Nanobody design against a Coprobacillaceae MarR family regulator

A cysteine on a beta strand sits at the center of this site on a MarR family transcriptional regulator from Coprobacillaceae, with acidic and basic side chains around it. The binder is a nanobody, numbered sequentially along its chain. Nothing here is measured: both structures and outcomes come from prediction.

Target: MRESEAVSYIKHINDCLKKRANNSLRKEGLTLMQSHVLLKLQDAPDQRMTFKEIEKDLHVAQSTTAGLLGRLQEKNLIDCCDDPKDKRIKIACLSQKGESHCAQVRHNIAQANRLMVSGLTQEEIDTLADLLSKVYSNLENE

Starting nanobody: DVQLVESGGGLVQPGGSLRLSCAASESKLYKYLVAWYRQGPGEQRELVAVIFSNGSTEYADSVKGRFTISRDNAKNMVYLLMSNLRPEDTAVYYCNRNNRDPWGQGTQVTVSS

At the start, binder L33, V50 and F52 gather around that cysteine, target C81. Each candidate is built on the incumbent, the best design so far.

Against the target, the S56->D variant is predicted to perform far worse than the incumbent. S56, in CDR2, grazes target D46, R48 and C93, and the mutant has no reliable pose. Aspartate might have paired with R48, but repulsion from D46 may matter more.

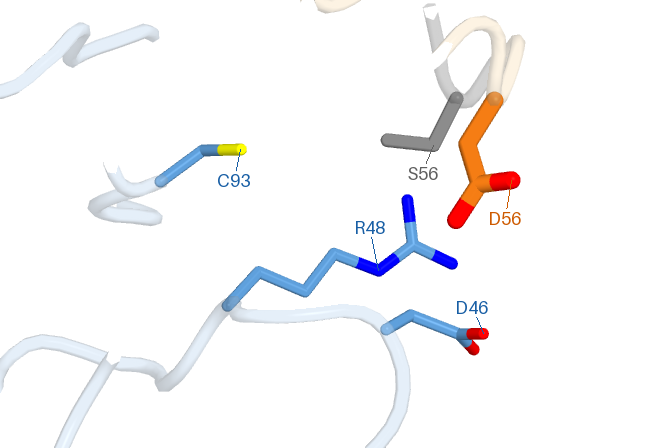
S56->D near target D46, R48 and C93, with the old side chain gray, the new one orange and target residues blue. In every panel, a dashed line is a polar contact in that particular model; some don't hold up in repeat predictions, and the text doesn't count them.

When E58->G is introduced, predicted binding declines sharply. E58, in CDR2, forms salt bridges with target R48 and K85 and rests on P84, though it also lies near the like-charged D83. Glycine can supply neither charge pairing nor side-chain packing, which may be why no convincing complex emerges.

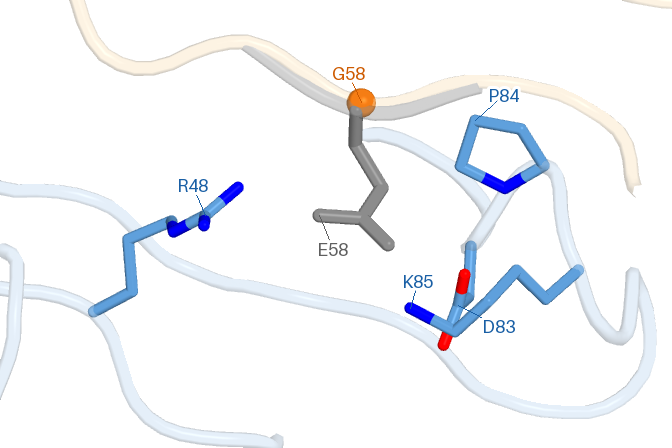
E58->G overlaid on the earlier pose, with target R48, D83, P84 and K85.

V50->M likely disfavors complex formation, and strongly. The CDR2 valine fits against target C81 and P84, while the methionine variant cannot be placed with confidence. Both residues are hydrophobic, so the longer side chain probably crowds a snug space.

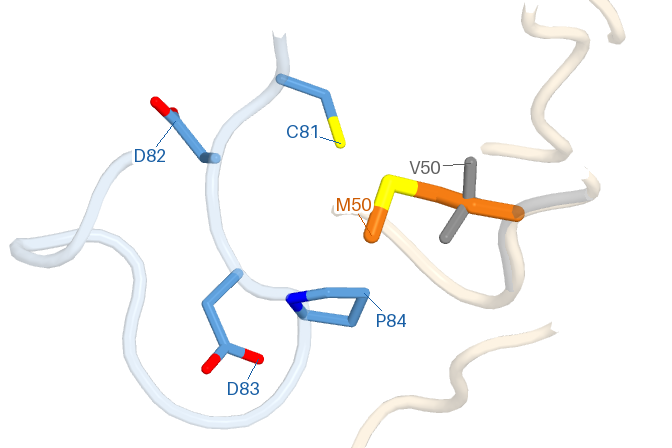
V50->M overlaid on the earlier pose, with target C81 through P84.

The T57->S/Y59->D candidate is predicted to do far worse than the incumbent and has no dependable pose. In CDR2, T57 only brushes target R48, and Y59 brushes P84 and K85. Such light contacts explain little, and neither mutation can be blamed alone.

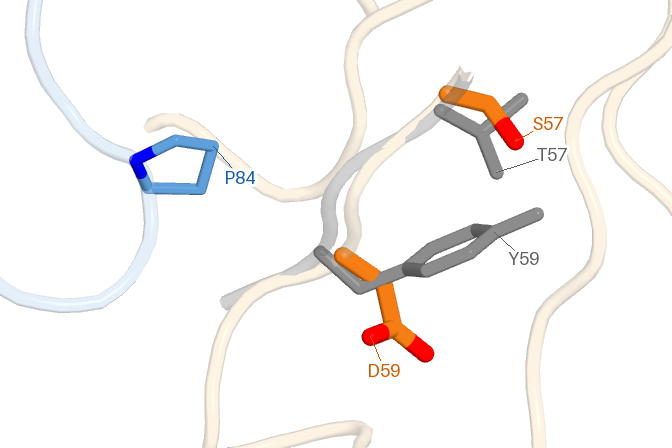
T57->S/Y59->D, with target P84.

With Y59->R, predicted binding improves, and this candidate becomes the incumbent. Arginine skims target P84 and K85 just as tyrosine does, so the contacts do not explain the gain. Positive charge might suit the acidic stretch preceding P84, but no salt bridge from R59 appears.

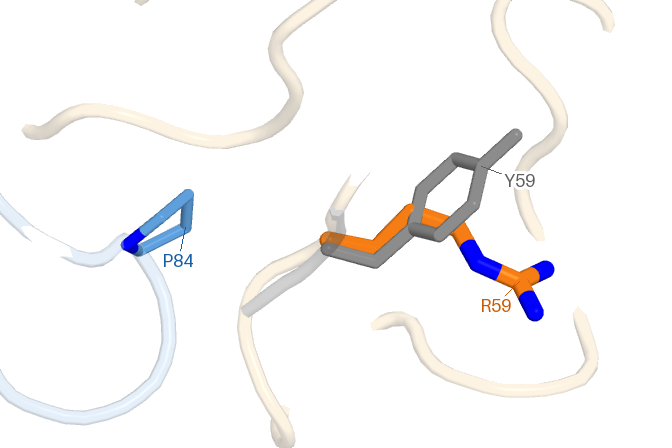
Y59->R, with target P84.

F52->I is expected to disfavor complex formation heavily. The CDR2 phenylalanine lies across target R48, C81, I91 and C93, and the variant finds no credible pose. Isoleucine keeps the hydrophobic character, but probably cannot cover this patch as a broad, flat ring does.

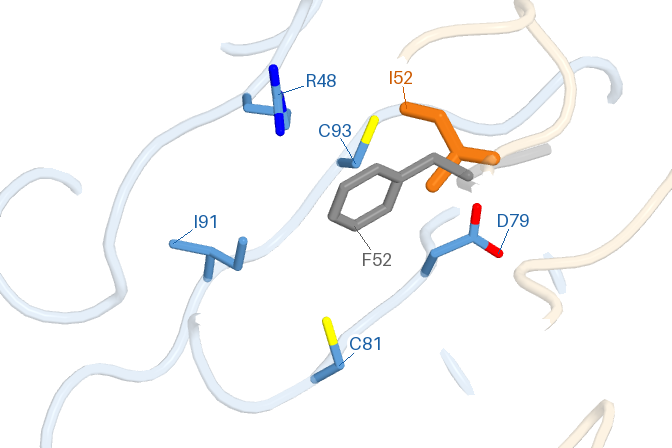
F52->I overlaid on the earlier pose, with target R48, C81, I91 and C93.

Against the target, Y30->I/R59->D is modelled as far worse than the incumbent, with its placement uncertain. It removes the CDR1 tyrosine that leans on target Q96 and reverses the charge at the edge of P84 and K85. Both candidates with D59 fare badly, but each carries another mutation, so the aspartate is only a suspect.

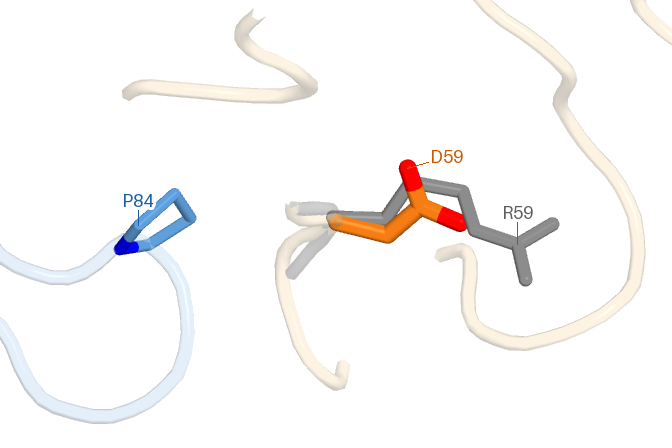
R59->D overlaid on the earlier pose, with target P84.

When N98->L enters the incumbent, predicted binding drops steeply. N98, in CDR3, makes only glancing contact with target Q73, C80 and C81, and the leucine variant has no trustworthy pose. A bulkier nonpolar side chain may be hard to accommodate beside the target strand.

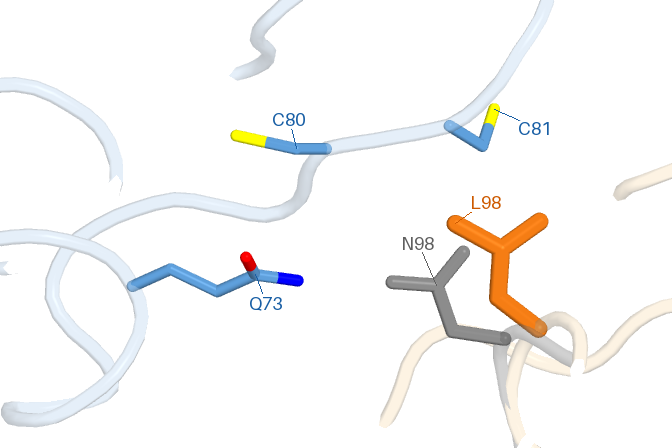
N98->L overlaid on the earlier pose, with target Q73, C80 and C81.

F52->R/R59->L likely works strongly against complex formation, leaving no well-defined arrangement. The ring over target C81, I91 and C93 gives way to a positive charge near target R48, a plausible mismatch. The candidate also surrenders the helpful R59, so the two effects cannot be separated.

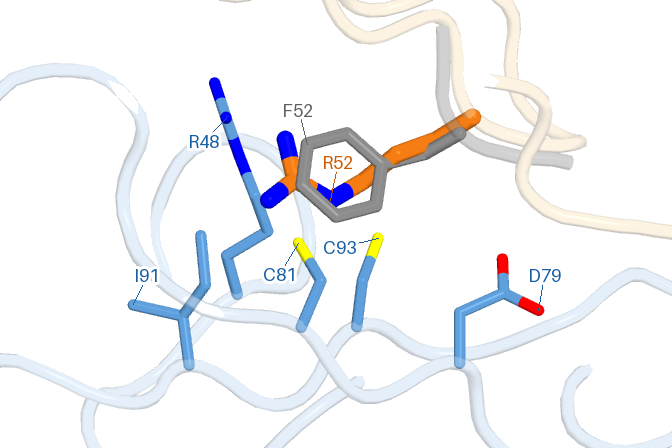
F52->R overlaid on the earlier pose, with target R48, C81, I91 and C93.

The T57->E variant is predicted to perform far below the incumbent and does not dock convincingly. T57 scarcely reaches target R48, so lost contacts are a poor explanation. The beta-branched threonine may instead help hold the shape of CDR2.

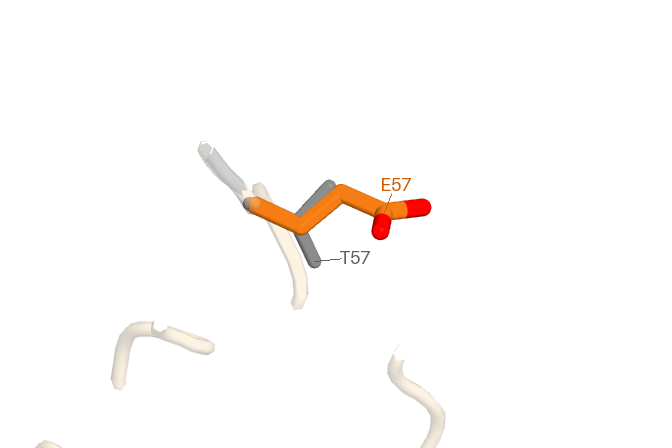
T57->E overlaid on the earlier pose, with no target residue close enough to draw.

With Y32->D/N54->T, computed binding improves, and both mutations join R59 in the incumbent. In CDR1, Y32 merely grazes target D79, whereas D32 packs against S95 and Q96 and hydrogen bonds to the Q96 backbone, despite sitting near the like-charged D79. In CDR2, N54 bonds to the backbone of target D46, while T54 hydrogen bonds to D46 and packs against it and Q47.

Elsewhere, binder K31, L33 and L47 gain contact with target Q96, C93 and D82, respectively. Binder E58 is no longer close to target D83, and binder S53 loses its hydrogen bonds to D79. The gain may reflect this wider reseating, and neither mutation can take sole credit.

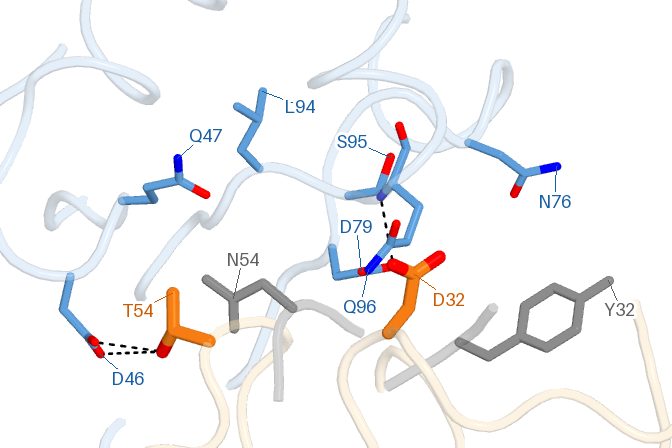
Y32->D/N54->T, with target D46, Q47, D79, S95 and Q96.

D32->H likely disfavors complex formation by a wide margin, and no secure pose remains. Histidine would relieve the repulsion from target D79, but its ring may be unable to reproduce the compact aspartate's fit against S95 and the Q96 backbone.

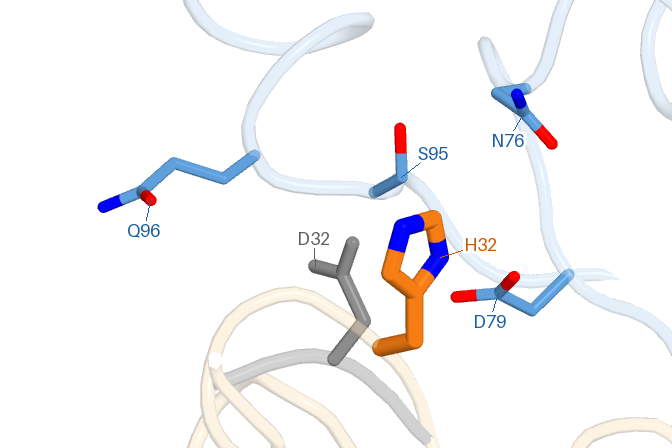
D32->H, with target N76, D79, S95 and Q96.

Against the target, the N98->G variant is predicted to outperform the incumbent, and it is carried forward. By this stage N98 packs against target D79 and hydrogen bonds to it and to the C80 backbone. Glycine gives these up and only skims Q73, C80 and C81, so its own contacts do not account for the gain. Together with the leucine result, this suggests that CDR3 benefits from room or flexibility here.

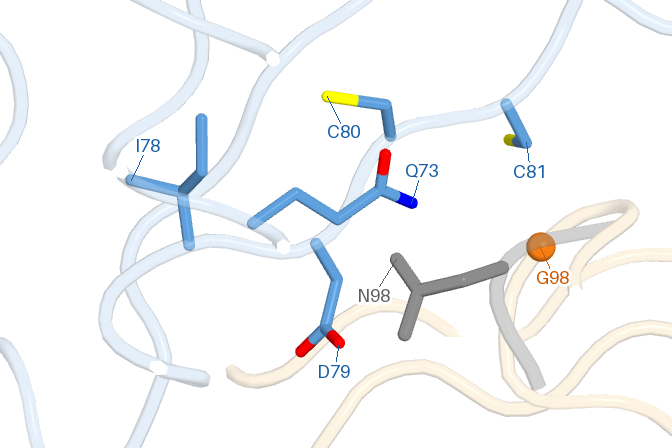
N98->G, with target Q73, D79, C80 and C81.

When F52->I is introduced into this newer incumbent, predicted binding declines sharply. This time there is a pose to inspect: isoleucine keeps target R48 and C93 and picks up D46, but loses C81 and I91. Binder D32 also stops packing against target S95 and Q96, suggesting that the ring helps seat CDR1 as well.

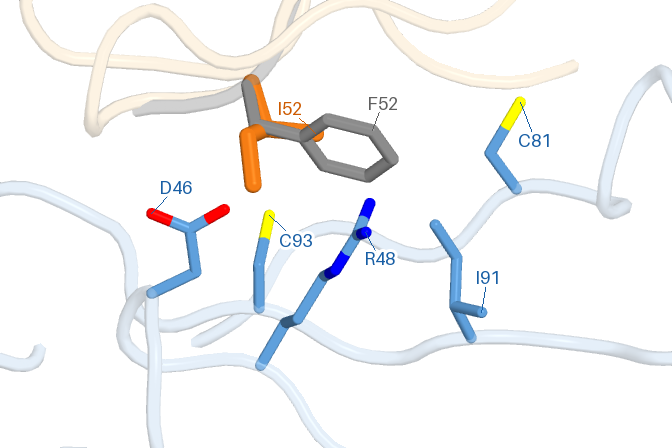
F52->I, with target D46, R48, C81, I91 and C93.

E58->K is expected to disfavor complex formation severely, and the model cannot settle on a pose. It puts a positive charge where glutamate pairs with target R48 and K85. Since glycine also fares badly, losing the salt bridges may be damaging enough, with repulsion an added cost.

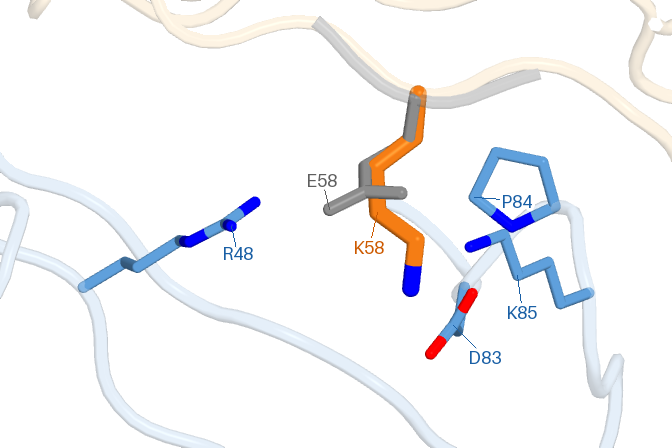
E58->K overlaid on the earlier pose, with target R48, D83, P84 and K85.

The best design overall carries Y32->D/N54->T/Y59->R/N98->G. It is predicted to bind far better than the starting nanobody, with moderate confidence in the interface.

Final nanobody: DVQLVESGGGLVQPGGSLRLSCAASESKLYKDLVAWYRQGPGEQRELVAVIFSTGSTERADSVKGRFTISRDNAKNMVYLLMSNLRPEDTAVYYCNRGNRDPWGQGTQVTVSS

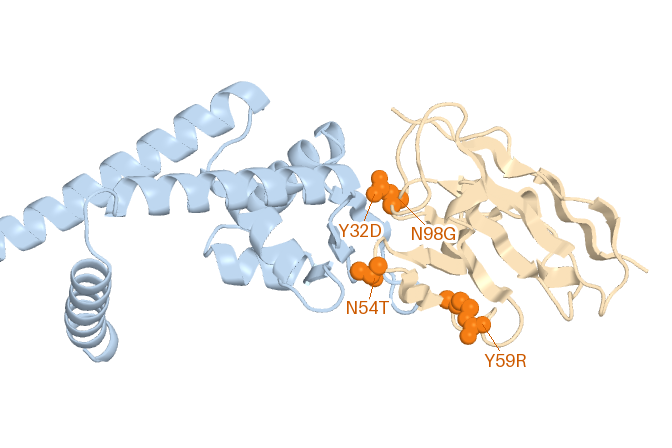
The final complex, target pale blue and binder pale orange, with side chains that differ from the start as orange spheres.

The predictions favor a closely fitted hydrophobic center. Binder F52 supplies an aromatic ring over target C81, I91 and C93, and a compact V50 sits against C81 and P84. Binder L33 and framework L47 extend this packing. Beside it, target R48 and K85 call for an acidic partner at binder position 58.

At the rim, the modelled complex favors small polar side chains: binder D32 against target S95 and Q96, S53 at the L94 backbone, and T54 and S56 at D46. In CDR3, glycine is preferred at 98, while R97 forms a salt bridge with target D79 and R100 hydrogen bonds to N76 and the Q73 backbone, though neither arginine is tested by mutation. Arginine at 59 and threonine at 57 are favored for reasons the contacts leave open.

The predictions argue against replacing the ring at binder position 52, removing or reversing the charge at 58, adding bulk at 32, 50 or 98, and placing acidic residues at 56 or 57.